Researcher: How does a nanobody grip a site that mixes exposed aromatic rings with acidic side chains and open backbone groups? The target is a YbaB/EbfC family DNA-binding protein from Nocardia camponoti.

Target: MSAGEWRPDASEEARIEQVNAQMDAIRGSAFAADGSLSIETDLTGRITSLWIAEWAMDQHGPGALARLLRERHSAALRDARQTAENTFEGVRGV

Starting nanobody: QVQLQESGGGLVQPGGSLRLSCAASGTNAGIEAAGWYRQAPGKERELVASIFFGDKTYYAESVEGRFTISRDNVKNTLYLQMNSLKPEDTAMYYCRDYVRDSWGQGTQVTVSS

Computed backbone of the complex, before any changes:
Amino acid sequence: MSAGEWRPDASEEARIEQVNAQMDAIRGSAFAADGSLSIETDLTGRITSLWIAEWAMDQHGPGALARLLRERHSAALRDARQTAENTFEGVRGV
Amino acid sequence: QVQLQESGGGLVQPGGSLRLSCAASGTNAGIEAAGWYRQAPGKERELVASIFFGDKTYYAESVEGRFTISRDNVKNTLYLQMNSLKPEDTAMYYCRDYVRDSWGQGTQVTVSS
């Protein structure tokens, strides 16, 4: 390794991997107030869980249900990001 | 077919506590996704708290920190622990099973000096 290059040592690499694993495990959730659906995402917005009540289509119809799902997905992602902010607050202070 | 029956309501002084129960009968399936709603005289029915799969919970802002929703799937019962009760909490309280879209008949909670 040339003198002008820096690399993290094995201990720093393990800490970086732990932080990345913690971030990958973070989930956010949101729920419809009428109980018709729940949704969970990771930090990238990937849906990791979705439940829609069998009666939800009859109550909302497809258009309104789709709009509700989009809005609740955005809320779940905001919740995931808030959890990340709370979990890693001390990291920023370093 | 599921029948829901609330109990545990009553008259209590401000600052007091009550625990509401909602017993499910008619099936051996547990309570999977459910919630508590309340309706005060002259007002619309409002969501108080929900519990979903994985014990994920939601609380209305007006009750957060004071109320706790829980369930016991051995007893097929949903609970609402209500602490630090205020006169504004006076209402008829209803449980709802979201999976089966069933409502209970309600139990009255009155917070008055």

Modeller: Every structure and binding effect here is predicted, not measured. Numbering runs sequentially along each chain, without an antibody scheme. The binder's CDR2 covers target strand residues F31 and W51, CDR3 reaches the helical W55, and the framework meets the loop around target A33.

Researcher: What does V99A do in CDR3?

Modeller: Computed binding goes down. Valine and alanine both only graze target W51 and W55, so the contacts don't explain the loss.

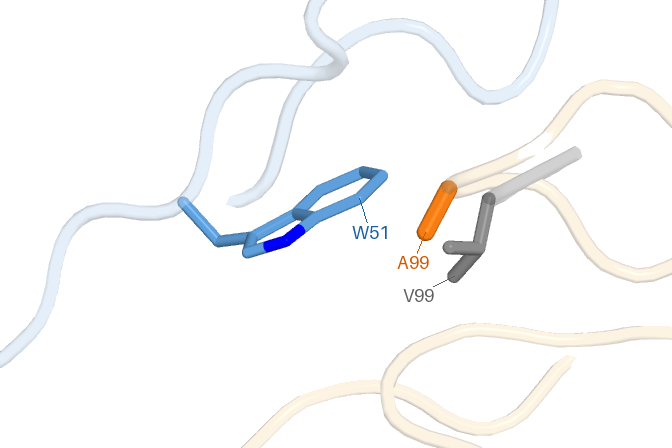
V99A beside target W51, with the old side chain gray, the new one orange and the target blue. The close-ups each come from a single predicted structure, whose polar contacts are dashed; the text counts only contacts that most of the models share.

Researcher: And its neighbour, Y98A?

Modeller: Computed binding drops sharply. The tyrosine lies against target G35 and W51, while its backbone hydrogen-bonds to W55. With alanine the binder has no reliable placement, suggesting that the ring helps seat CDR3.

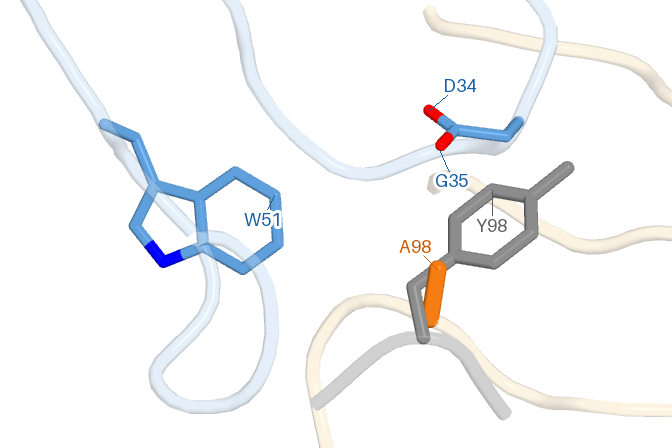
Y98A with target D34, G35 and W51.

Researcher: What about R96L, also in CDR3?

Modeller: It sends computed binding far down. Arginine hydrogen-bonds to the backbone of target D34 and rests against W55. Leucine's side chain cannot donate that bond, which may be why no convincing complex emerges.

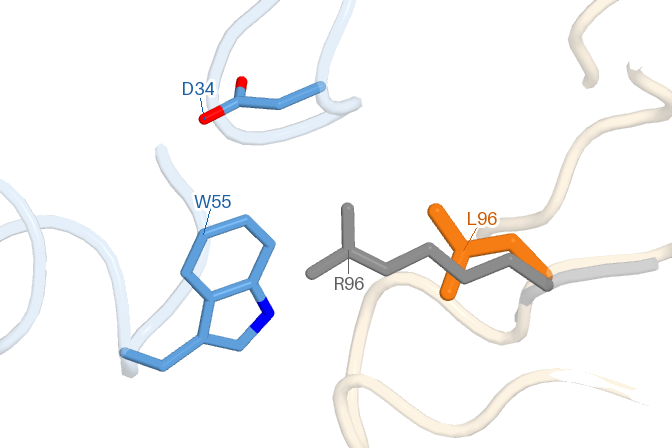
R96L with target D34 and W55.

Researcher: Suppose F52I in CDR2 comes with R96Y and D101N in CDR3?

Modeller: Computed binding goes down steeply. Originally F52 touches target F31, S38 and W51, R96 holds the D34 backbone, and D101 meets W55. This design's position is uncertain, and no single replacement can be blamed.

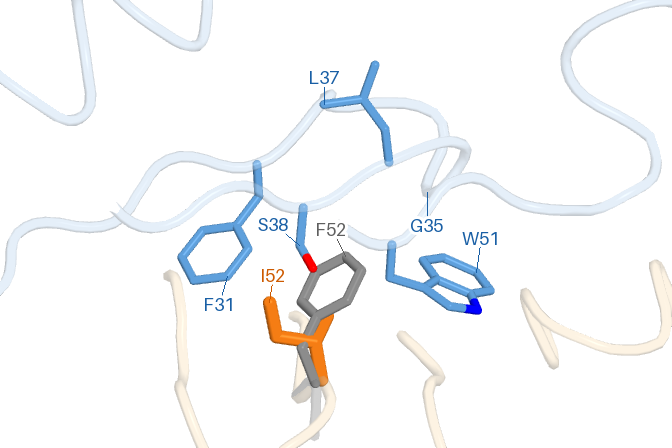
F52I laid onto the earlier pose, with target F31, S38 and W51.

Researcher: And D101N alone?

Modeller: Computed binding goes up, making this the working design. Asparagine keeps the contact with target W55, although binder R96 loses its own. A neutral amide may suit the tryptophan's surroundings better than a carboxylate, which is costly to strip of water.

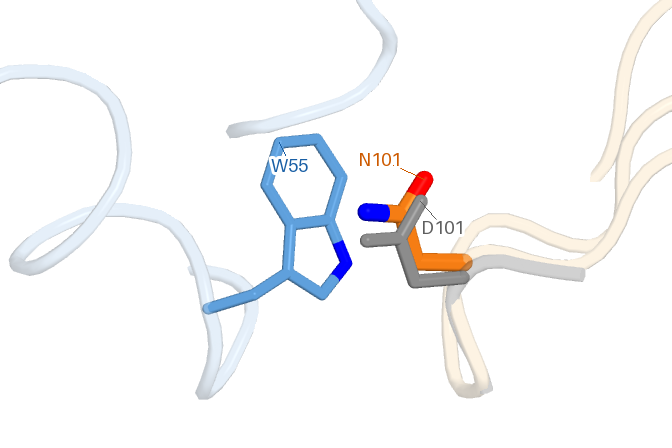
D101N beside target W55.

Researcher: How does F53M fare in CDR2?

Modeller: Computed binding holds about level. Methionine leans on target W51 as phenylalanine does, plausibly supplying similar nonpolar surface, while binder F52 loses a contact with target G35. The working design keeps F53.

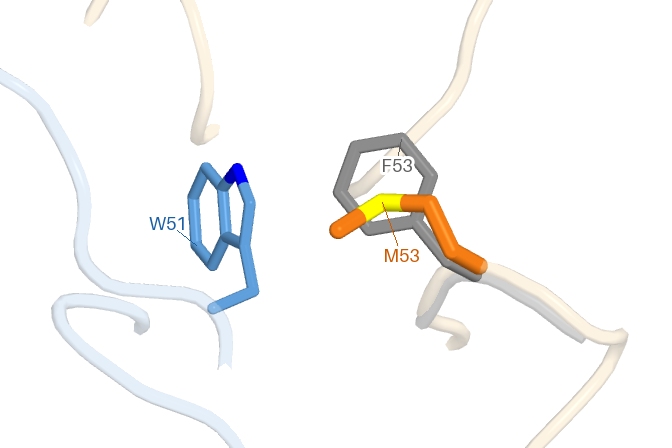
F53M beside target W51.

Researcher: What happens with R96Y by itself?

Modeller: There is a large fall in computed binding. Arginine's bond to the target D34 backbone gives way to an unresolved binding arrangement. Tyrosine can donate a hydrogen bond, but its rigid ring probably cannot put the donor in the same place.

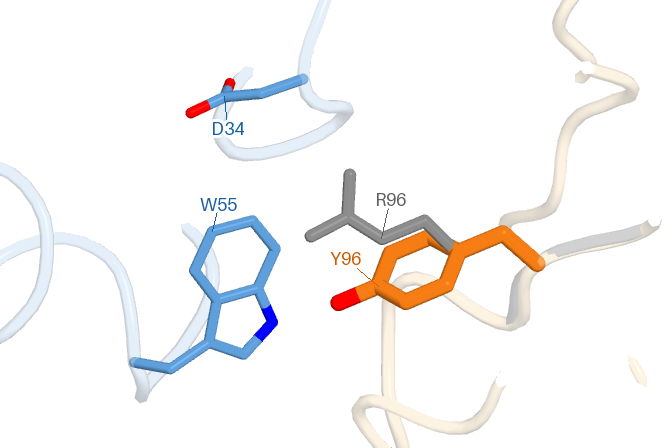
R96Y laid onto the earlier pose, with target D34 and W55.

Researcher: And A29S in CDR1?

Modeller: Computed binding is essentially unchanged. Neither residue touches the target consistently, so the added hydroxyl has no evident partner there. A29 stays.

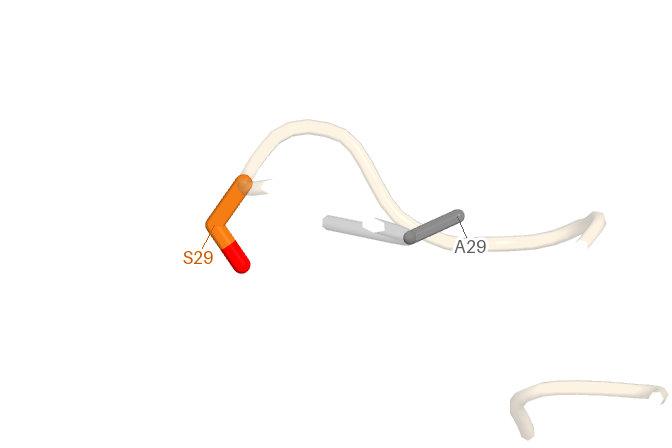
A29S, with the old binder laid onto the new pose and no target residue near enough to draw.

Researcher: What does F53L give?

Modeller: Computed binding goes down. Leucine still meets target W51, so the contacts alone don't explain it. Its branched shape may cover the ring less well than flat phenylalanine or flexible methionine.

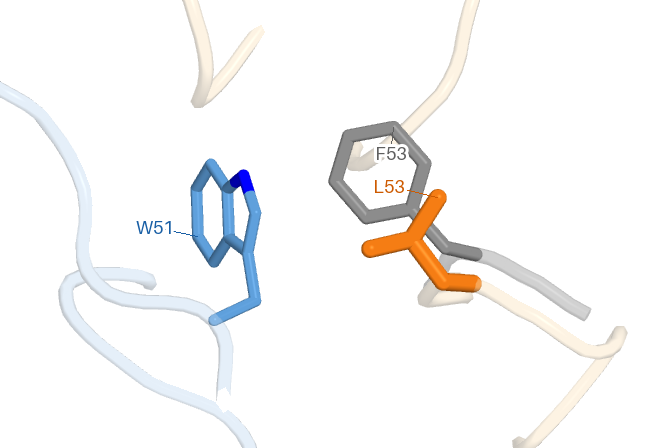
F53L beside target W51.

Researcher: And F53S?

Modeller: That takes computed binding a long way down. Small, polar serine loses the contact with target W51. Binder E32 gains a hydrogen bond to that tryptophan, apparently too little compensation in this design.

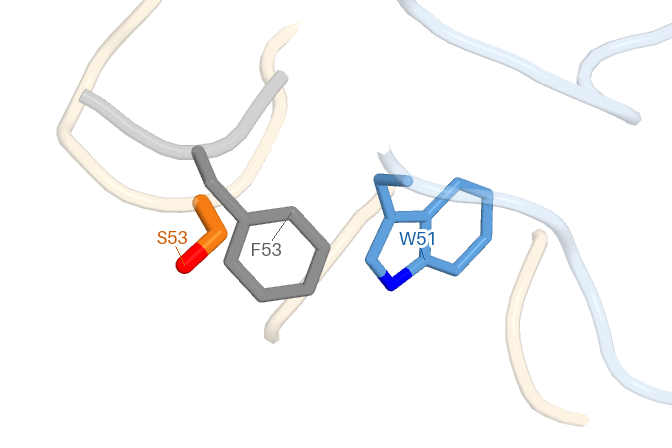
F53S with target W51.

Researcher: What about F52I, F53G and Y58D together in CDR2?

Modeller: Computed binding falls heavily. The three original rings collectively cover target F31, G35, S38 and W51, and without them the binder cannot be placed with confidence. Lost aromatic surface is a likely cause, though the individual effects are inseparable.

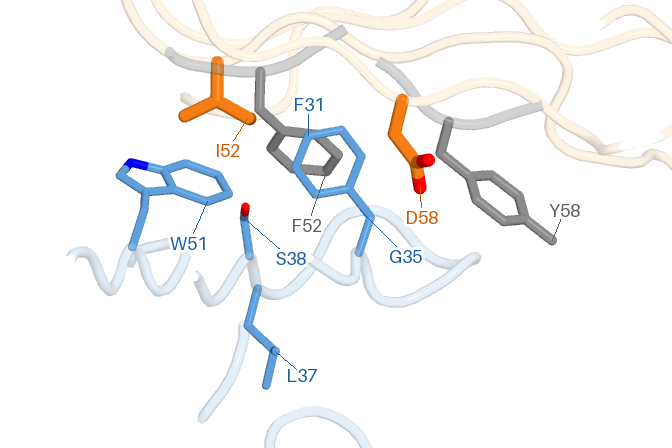
F52I and Y58D with target F31, G35, S38 and W51.

Researcher: How about A33P in the binder's CDR1?

Modeller: Computed binding goes down. Proline touches target W51 just as alanine does, but binder F52 loses target G35, and binder K56 loses target F31. Proline's constrained backbone may shift the neighbouring CDR2.

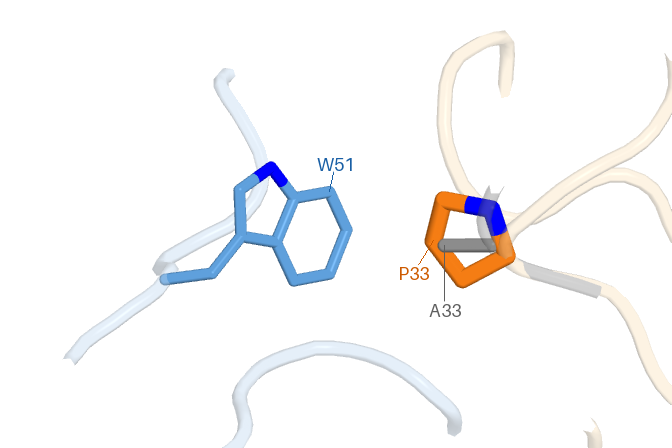
Binder A33P beside target W51.

Researcher: And reversing a CDR2 charge with K56D?

Modeller: The reversal brings computed binding down. Lysine forms a salt bridge with target E40, hydrogen-bonds to S49 and lies along F31. Aspartate keeps F31 and bonds to target S29, but puts negative charge near E40, where repulsion probably outweighs the new bond. Binder F52 also loses target G35.

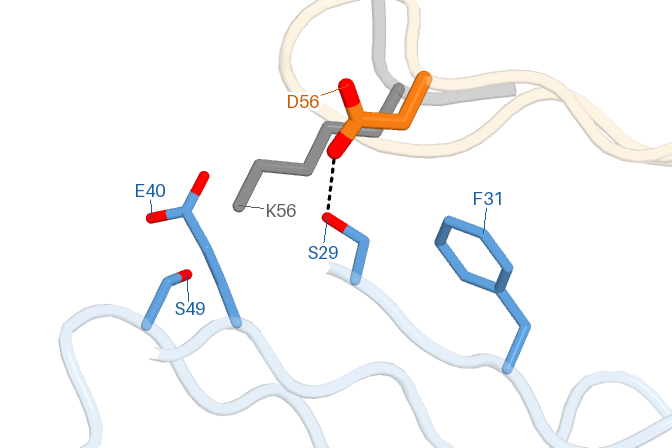
K56D with target S29, F31, E40 and S49.

Researcher: What if binder A33N, F53S and R96K are combined?

Modeller: Computed binding goes up, and all three enter the working design. N33 retains alanine's contact with target W51. K96 preserves the bond to the target D34 backbone and adds contact with W55. S53 again has no lasting partner, and binder F52 loses target G35. Since F53S alone is so costly, one or both companions presumably compensate, but neither is tested separately.

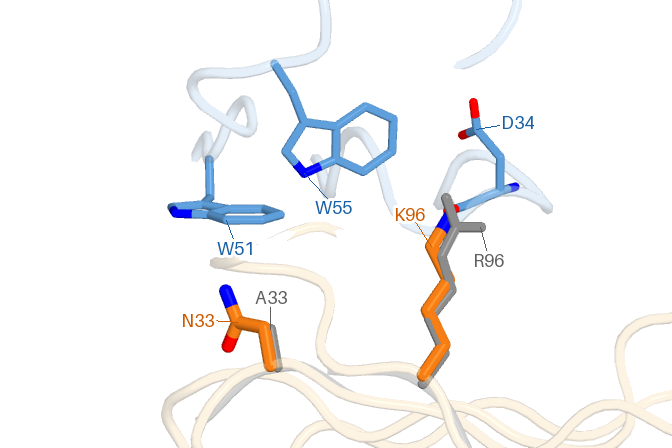
R96K and binder A33N with target D34, W51 and W55.

Researcher: What does Y98I do from there?

Modeller: Computed binding goes down sharply. Isoleucine keeps the contacts with target G35 and W51 and the backbone bond to W55, leaving the drop unexplained. Taken with Y98A, it suggests that tyrosine's size and shape matter.

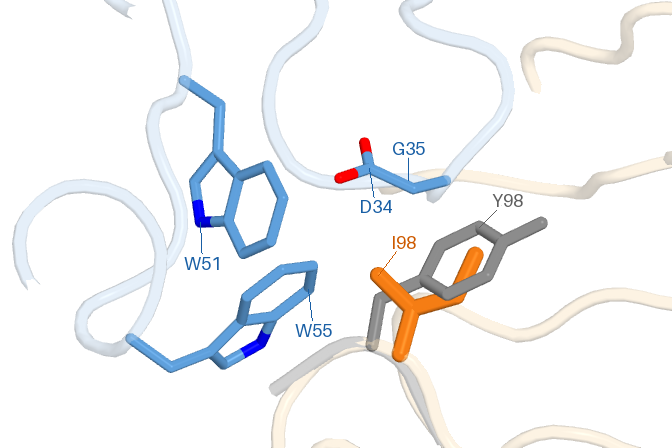
Y98I with target D34, G35, W51 and W55.

Researcher: And F52Y in CDR2?

Modeller: Computed binding rises, and the replacement is kept. Both rings sit against target F31, S38 and W51. The hydroxyl shows no new hydrogen bond to the target, so the source of the gain is unclear.

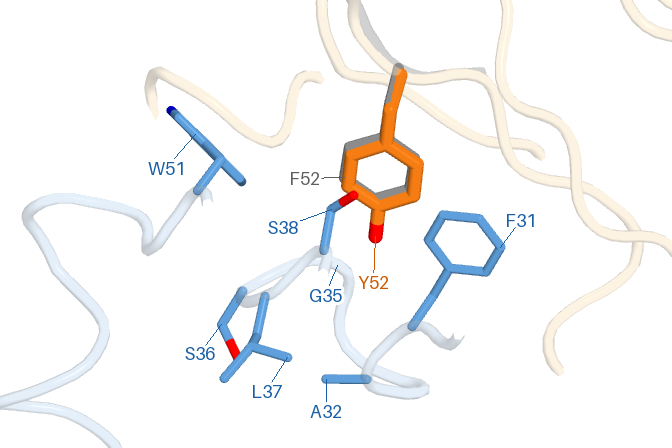
F52Y with target F31, G35, S38 and W51.

Researcher: Which design comes out best overall?

Modeller: The one carrying A33N, F52Y, F53S, R96K and D101N. Its computed binding is far above the start's, and its interface is confidently predicted.

Final nanobody: QVQLQESGGGLVQPGGSLRLSCAASGTNAGIENAGWYRQAPGKERELVASIYSGDKTYYAESVEGRFTISRDNVKNTLYLQMNSLKPEDTAMYYCKDYVRNSWGQGTQVTVSS

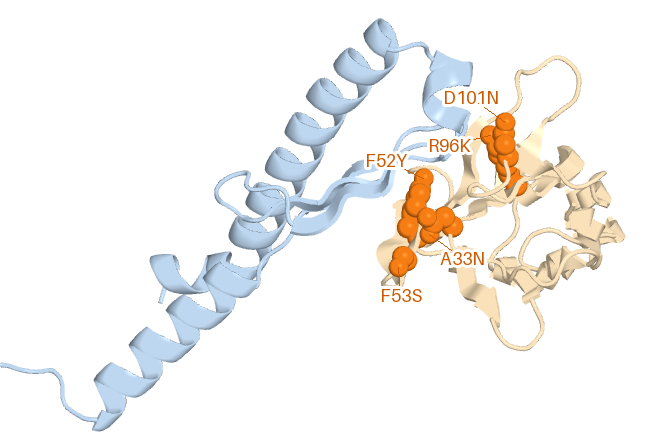
The whole final complex, with the target pale blue, the binder pale orange and side chains that differ from the start as orange spheres.

Researcher: So what does this target want from a binder?

Modeller: The predictions favor aromatic rings against its strands: binder Y52 across target F31 and W51, and Y98 against G35 and W51. Binder Y58 also covers F31, though it is never varied alone. They favor long, positively charged side chains too, with binder K56 facing target E40, and lysine or arginine at 96 reaching the D34 backbone. At 101, neutral asparagine is preferred to aspartate beside target W55. Binder N33 adjoins target W51, while the untested framework residues Y37 and L47 hold target A33 through a backbone hydrogen bond and nonpolar contact, respectively.

The predictions disfavor proline at binder position 33, aspartate at 56, leucine or tyrosine at 96, and alanine or isoleucine at 98. Position 53 depends on context: phenylalanine or methionine suits the original surroundings, and serine appears in an improved design only alongside N33 and K96.